The site on the bacillithiol system redox-active protein YtxJ from Acidobacteriota posed a mixed chemical problem: an antibody Fv had to cover nonpolar methionine, proline and isoleucine side chains while accommodating the charged and polar groups around them.

Target sequence: MKAQFKEFYEVEKLEELFKASHNKPVVFFKHSMTCPISKNVLREIAEVDSEIWLMVVQDARKVSNAFAEKTGIKHESPQTVVIKDGKPIYNASHYDATASDVESVISEFEAVK

Starting Fv: VH: EVQLVESGGGLIQPGGSLRLSCAASGLTSDDYYDSWVRQAPGKGLEWVSVIYNSGRTGYADSVKGRFTISRDNSKNTLYLQMNSLRAEDTAVYYCARTDDDGESWGQGTLVTVSS VL: DIQMTQSPSSLSASVGDRVTITCQASQDIFSGRNWYQQKPGKAPKLLIYDASRLYTGVPSRFSGSGSGTDFTFTISSLQPEDIATYYCQQMNIEHMTFGQGTRLEIK

Predicted structure:
Amino acid sequence: MKAQFKEFYEVEKLEELFKASHNKPVVFFKHSMTCPISKNVLREIAEVDSEIWLMVVQDARKVSNAFAEKTGIKHESPQTVVIKDGKPIYNASHYDATASDVESVISEFEAVK
Amino acid sequence: EVQLVESGGGLIQPGGSLRLSCAASGLTSDDYYDSWVRQAPGKGLEWVSVIYNSGRTGYADSVKGRFTISRDNSKNTLYLQMNSLRAEDTAVYYCARTDDDGESWGQGTLVTVSS
Amino acid sequence: DIQMTQSPSSLSASVGDRVTITCQASQDIFSGRNWYQQKPGKAPKLLIYDASRLYTGVPSRFSGSGSGTDFTFTISSLQPEDIATYYCQQMNIEHMTFGQGTRLEIK
């Protein structure tokens, strides 16, 4: 496991993280504890060498809903989203997300900057 | 809140076929999965099948090749096609829906497989 | 195929007693570990998901713990309304298995 998962619960933190995305990509993962697919995809995403901001839907409903409203991305779980400059640059639900794709998106941004 | 109502149970001879329905109503998220679980009279719970929004399915070994789970999203209805029925398939069949908020169960429908 | 063995198969206890039910899977499939309550004539009810998380509205006297192939369900102080059969479950994407159940009665 290479990822540093950081749970958060407050909309104020979400705003802070979107502002931080202007400096570097910020990786978000929506996780559902009742979903077998979400558990499997979480293990895949754990191989990304990055901080990953984790919304466990059962614990963080308010911020999970705010994320969907702020991004215009329909809520799903599991869901992987990378934010850069306050905007989604990668969005994948369920098995569409892979560690390789997420790392490629992060590297592409860093190569440009 | 989701309400689930099973139908289609009844008495059938061994080797026969039967299709169960589970009608869902009420508000639900778009992100859920559905299951069939059965319980033989006086016995414990036995998982039968699952279907996800992707269309991915799973089956218990005891029913693989004989049962098929499907869903008609336009009717918000879950199905279980049961073929080559055996006496050991006699049970109350429940449908269940699981989402991020919880899990809802129907009342069950009885299938009796007997000569 | 994965087998789930619940212990005990039946149990009689007094109001206020601590009750413990154990579940052993023949194989760990890195999945959800759940506990269900079923009262006579009713559909099952999910009490505990992911080994230790209580479903909303479930009384705090219920708890769960464990990992891998061994997990445990506890009622800290048995109440009359807790008469039921309890099932453990292990699940992943394509495999879900219930234990055989534990019938709980009040003395």

All structures and effects on binding were computed, not measured, and each verdict reflects how a predicted interface was rated. Antibody residues are marked HC (heavy chain) or LC (light chain), unmarked residues belong to the target, and numbering is sequential along each chain. Each variant was built on and compared with the template, the best design up to that point.

The first variant, HC Y33F, altered a tyrosine that rested on Pro36 and hydrogen-bonded to the Thr34 backbone. It ranked level with the template and was not kept. Phenylalanine preserved the proline contact, while HC Arg56 gained a hydrogen bond to Tyr95 and LC Tyr55 met Thr34. The hydroxyl appeared dispensable.

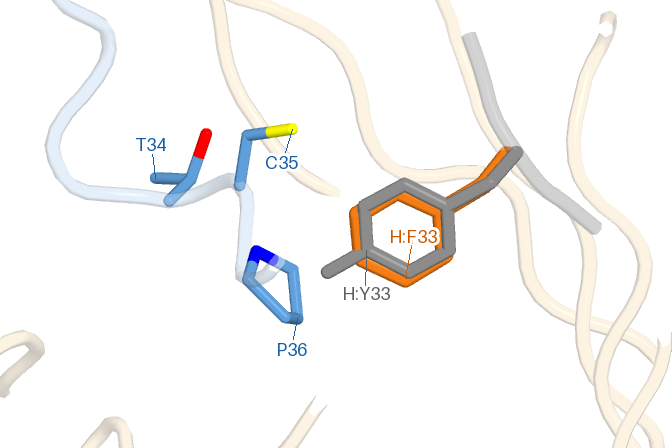
HC Y33F beside Thr34 and Pro36, with the old side chain gray, the new one orange and target residues blue. Throughout, dashed lines are the polar contacts of just the one model drawn; the description keeps to bonds found in a majority of the models.

HC D100E was combined with LC G32D/N92D. In CDR-H3, HC Asp100 had touched Val57 and hydrogen-bonded to Ser32, His75, Ser77 and, through its backbone, Gln58 and Arg61. LC Gly32 had only grazed Lys39, and LC Asn92 Pro36. The variant came out ahead in the prediction and became the template. HC Glu100 lost the Ser32 bond but formed a salt bridge with Arg61, LC Asp32 formed one with Lys39, and LC Asp92 stayed peripheral. Better charge pairing probably helped, although no mutation was isolated.

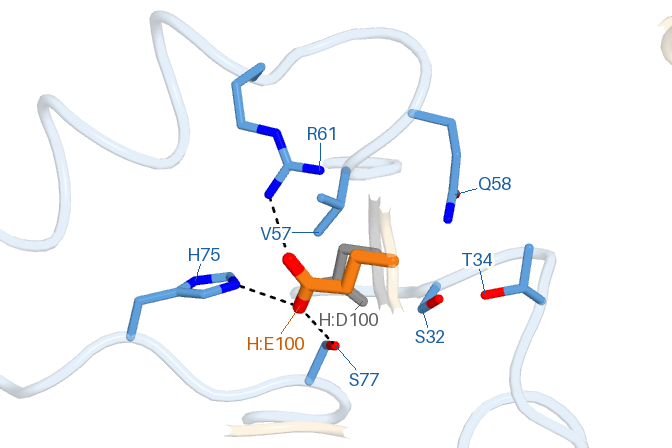
HC D100E among Ser32, Arg61, His75 and Ser77.

Next came HC D31T/Y52A with LC F30M. HC Asp31 had touched Glu76 and bonded to His94 and the Ser77 backbone, HC Tyr52 had covered Ile37, and the LC Phe30 backbone had bonded to Arg43. This variant ranked far worse and could not be placed reliably on the target. Lost hydrogen bonds and lost aromatic cover were both plausible causes.

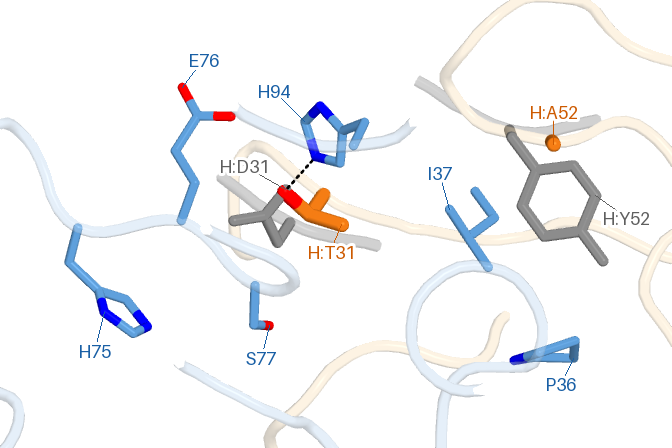
HC D31T/Y52A with Ile37, Glu76, Ser77 and His94.

HC Y52F/R56Q with LC I93W changed the tyrosine on Ile37, an arginine bonded to Tyr95, and an isoleucine lying against Pro36, Ile37 and Asn40. The predicted effect was neutral, and the template stood. HC Phe52 reached Pro36 as well as Ile37, HC Gln56 stayed against Tyr95, and LC Trp93 kept only Asn40. HC Asp30 lost its salt bridge to Lys74. Gains and losses may have cancelled.

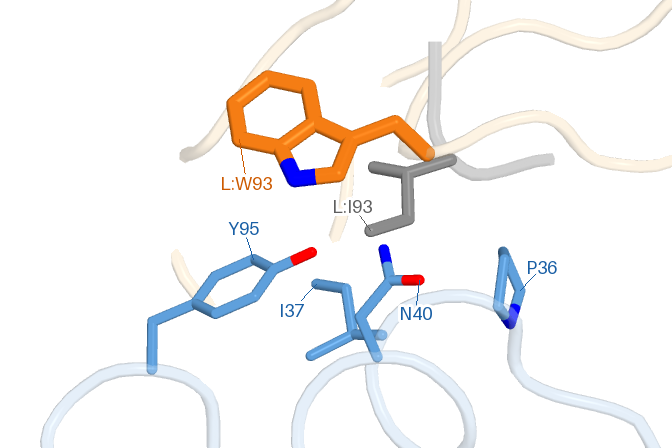
LC I93W near Pro36, Ile37 and Asn40.

In HC T98V with LC D50E/D92S, the main contact at stake was the salt bridge from LC Asp50 to Lys39; HC Thr98 had merely brushed Thr34, and LC Asp92 Pro36. The result was a much poorer predicted binder with no dependable pose. A longer acid may have fitted badly beside Lys39, or the other mutations may have disturbed their loops.

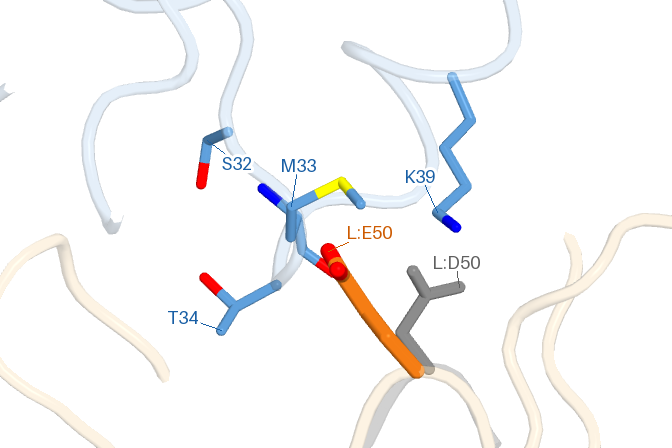
LC D50E near Met33 and Lys39, overlaid on the template's pose.

HC D31L/Y52F with LC R53E replaced the aspartate bonded to Ser77 and His94, the tyrosine on Ile37, and an arginine that lay on Met33 and paired with Asp59. It fell far behind in the prediction, and its placement was uncertain. Leucine cannot make side-chain hydrogen bonds and glutamate could repel Asp59, so these were likelier causes than the previously tolerated phenylalanine.

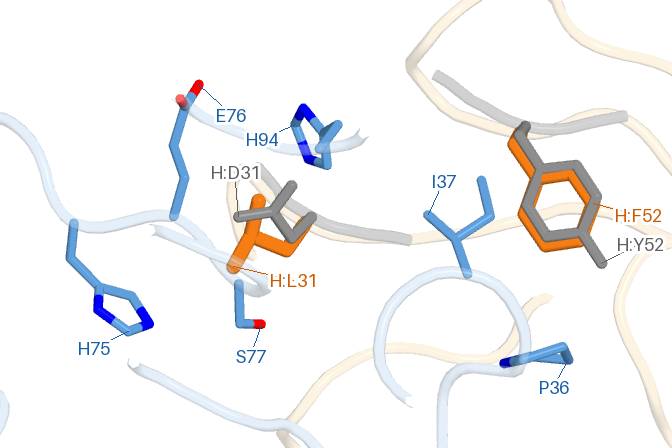
HC D31L/Y52F with Ile37, Ser77 and His94, overlaid on the template's pose.

Another variant joined HC Y52V/D101Y to LC D92I. The old residues had, respectively, covered Ile37, formed a salt bridge with Arg61 and skimmed Pro36. The predicted effect was strongly negative, and no trustworthy complex emerged. Removing acids from beside a site with several basic residues, or shrinking the cover over Ile37, could have been responsible.

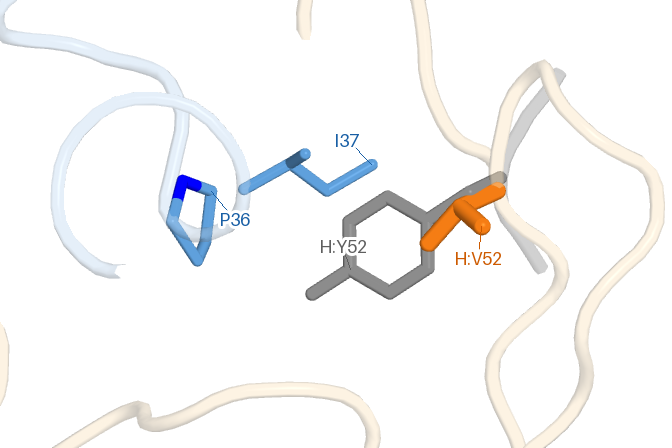
HC Y52V beside Pro36 and Ile37.

HC E100D with LC R53Y/M96S shortened the glutamate engaging Arg61, His75 and Ser77, removed the arginine paired with Asp59, and replaced a methionine without a stable target contact. It ranked far worse, leaving the binding geometry unresolved. Because the starting design had accommodated HC Asp100, suspicion fell more on the LC mutations.

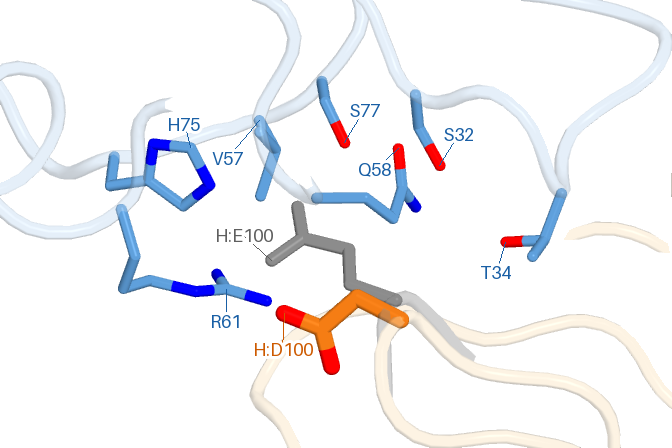
HC E100D near Arg61, His75 and Ser77, overlaid on the template's pose.

HC R56N with LC R53L/M91A altered the arginine bonded to Tyr95, the arginine on Met33 and Asp59, and a methionine against Pro36. This variant came out behind in the prediction. HC Asn56 and LC Leu53 still touched Tyr95 and Met33, respectively, but without the hydrogen bond or salt bridge, and LC Ala91 scarcely reached Pro36. The remaining packing apparently did not make up for these losses.

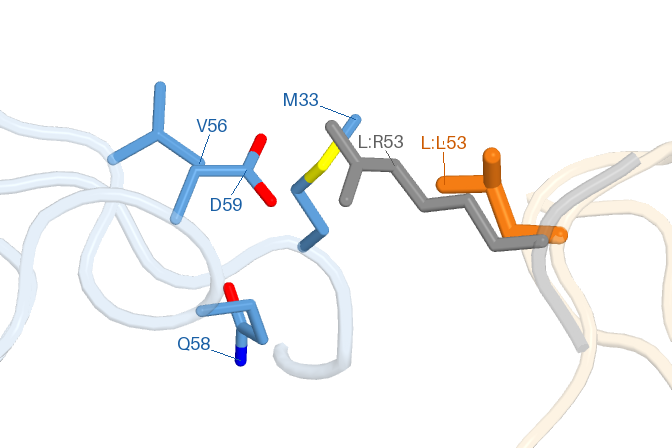
LC R53L beside Met33 and Asp59.

On its own, HC E100T replaced the glutamate that paired with Arg61 and bonded to His75 and Ser77. The ranking hardly moved, and glutamate was retained. Threonine kept the Val57 contact and hydrogen-bonded to Arg61, while HC Asp31 traded its His94 bond for bonds to His75 and Ser77. This rearrangement may have compensated, suggesting that a charge at HC position 100 was not essential.

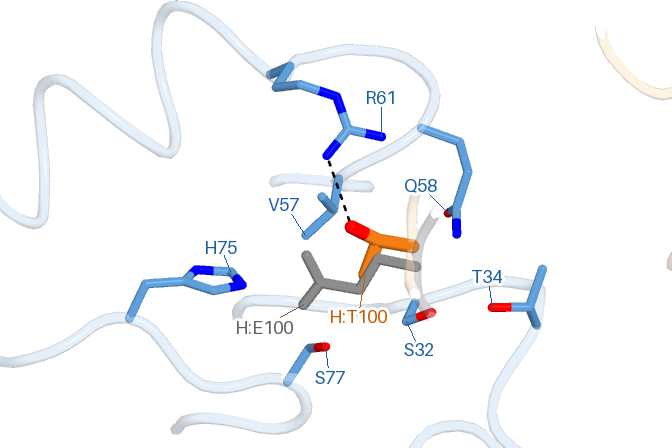
HC E100T among Val57, Arg61, His75 and Ser77.

HC D30V with LC R53N/I93Q changed the salt-bridge partners of Lys74 and Asp59, along with the isoleucine on Pro36, Ile37 and Asn40. It was a far poorer predicted binder and gave no credible pose. Lost charge pairing or a polar amide on the nonpolar patch could each have contributed.

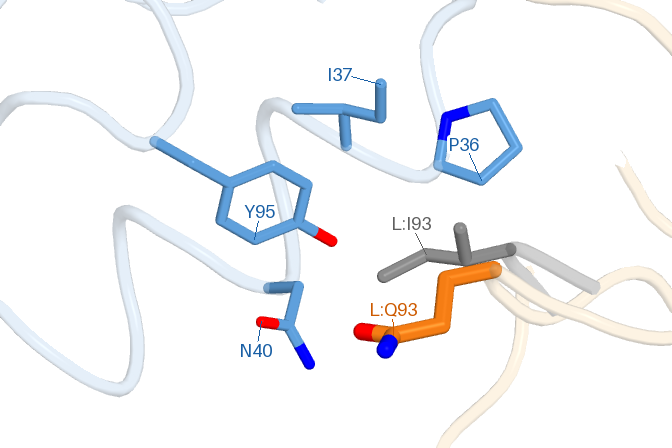
LC I93Q near Pro36, Ile37 and Asn40, overlaid on the template's pose.

LC I93V changed only that CDR-L3 isoleucine against Pro36, Ile37 and Asn40. The predicted effect was positive, and the mutation was carried forward. Valine held Pro36 and Ile37 but no longer met Asn40. The smaller branched side chain may have fitted more easily, though the contacts alone did not explain the gain.

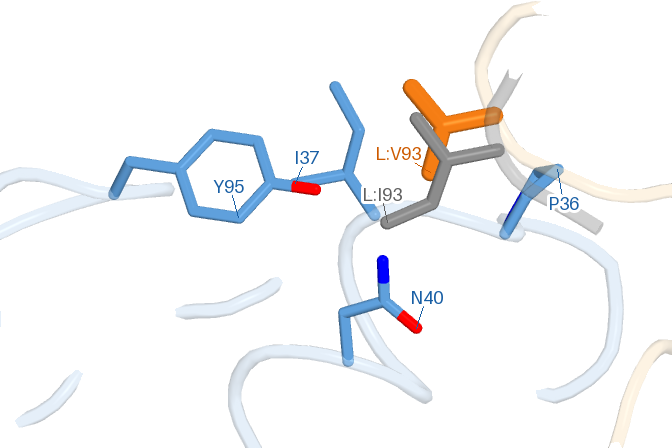
LC I93V beside Pro36, Ile37 and Asn40.

HC Y33Q/E100Q with LC Y49Q put glutamine in place of the tyrosine on Thr34 and Pro36, the glutamate at Arg61, and a framework tyrosine covering Met33, Thr34 and Gln58. The variant ranked far worse, with no reliable placement. Since neutral threonine had been tolerated at HC position 100, loss of the aromatic rings seemed the likelier cause.

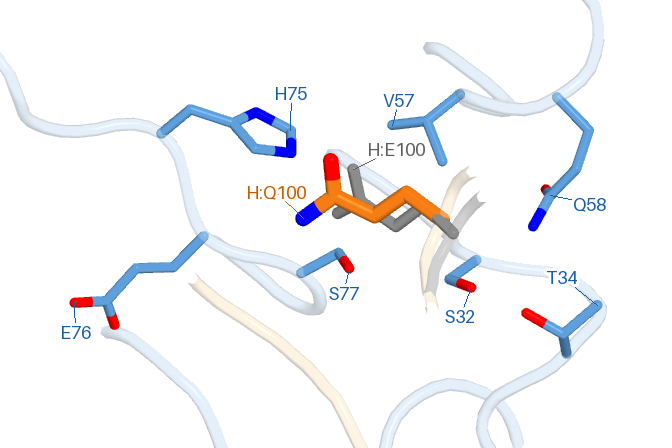
HC E100Q near Val57, Gln58, His75 and Ser77.

HC D30E/Y52I with LC D32S altered the partners of Lys74, Ile37 and Lys39, in that order. It came out far behind in the prediction. HC Glu30 kept the salt bridge but not the packing with Lys74, and HC Ile52 still met Ile37. LC Ser32 made only glancing contact with Met33 and Lys39, and LC Val93 lost Pro36. The missing salt bridge to Lys39 probably contributed, alongside looser packing.

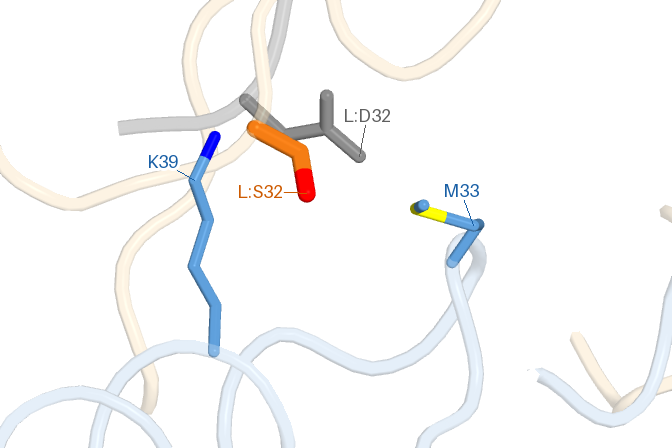
LC D32S beside Met33 and Lys39.

HC Y33F/R56K with LC R33L changed the tyrosine on Thr34 and Pro36, the arginine against Tyr95, and a CDR-L1 arginine with no lasting target contact. This variant ranked better and was adopted. HC Phe33 and HC Lys56 stayed on Pro36 and Tyr95, respectively, and HC Glu100 now packed against Arg61. Arg43 exchanged its hydrogen bond with the LC Phe30 backbone for a salt bridge with LC Asp32. HC Y33F alone had been neutral on an earlier template; removing the positive charge next to LC Asp32 may have freed that acid, but this was not tested separately.

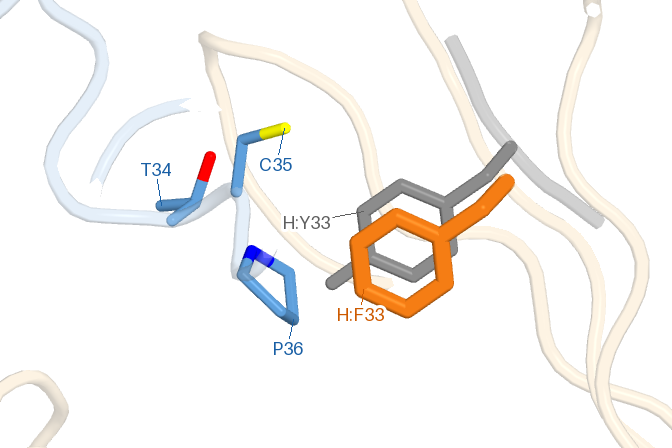
HC Y33F with Thr34, Cys35 and Pro36.

That variant was the best overall, carrying HC Y33F/R56K/D100E and LC G32D/R33L/N92D/I93V. It ranked far better than the starting design, and its interface was predicted with moderate confidence.

Final Fv: VH: EVQLVESGGGLIQPGGSLRLSCAASGLTSDDYFDSWVRQAPGKGLEWVSVIYNSGKTGYADSVKGRFTISRDNSKNTLYLQMNSLRAEDTAVYYCARTDEDGESWGQGTLVTVSS VL: DIQMTQSPSSLSASVGDRVTITCQASQDIFSDLNWYQQKPGKAPKLLIYDASRLYTGVPSRFSGSGSGTDFTFTISSLQPEDIATYYCQQMDVEHMTFGQGTRLEIK

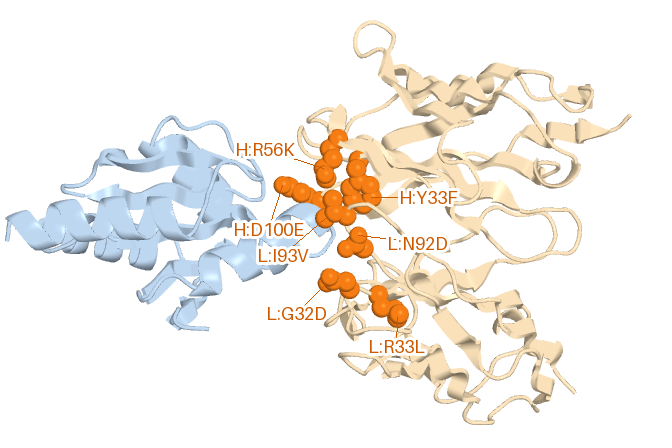
The final complex, with the target pale blue, the binder pale orange and side chains that differ from the start as orange spheres.

Taken together, the predictions favored a nonpolar center ringed by complementary charges. Pro36 and Ile37 were best covered by aromatic rings at HC positions 33 and 52, whose hydroxyls seemed optional, and by valine at LC position 93, the only improvement isolated in a single mutation. LC Tyr49 covered Met33 and Thr34. Around this center, the favored design set HC Asp30 against Lys74, HC Glu100 and HC Asp101 against Arg61, LC Asp32 against Lys39 and Arg43, LC Asp50 against Lys39, and LC Arg53 against Asp59. HC Asp31 supplied hydrogen bonds to Ser77 and His94. HC position 100 also accepted threonine, and HC position 56 accepted several long polar side chains against Tyr95.

The predictions disfavored variants that removed the central aromatic rings or replaced LC Arg53, LC Asp32, HC Asp30 or HC Asp31. Those losses always came with other mutations, so they supported preserving the overall pattern of rings and charges more firmly than they established the need for any one residue.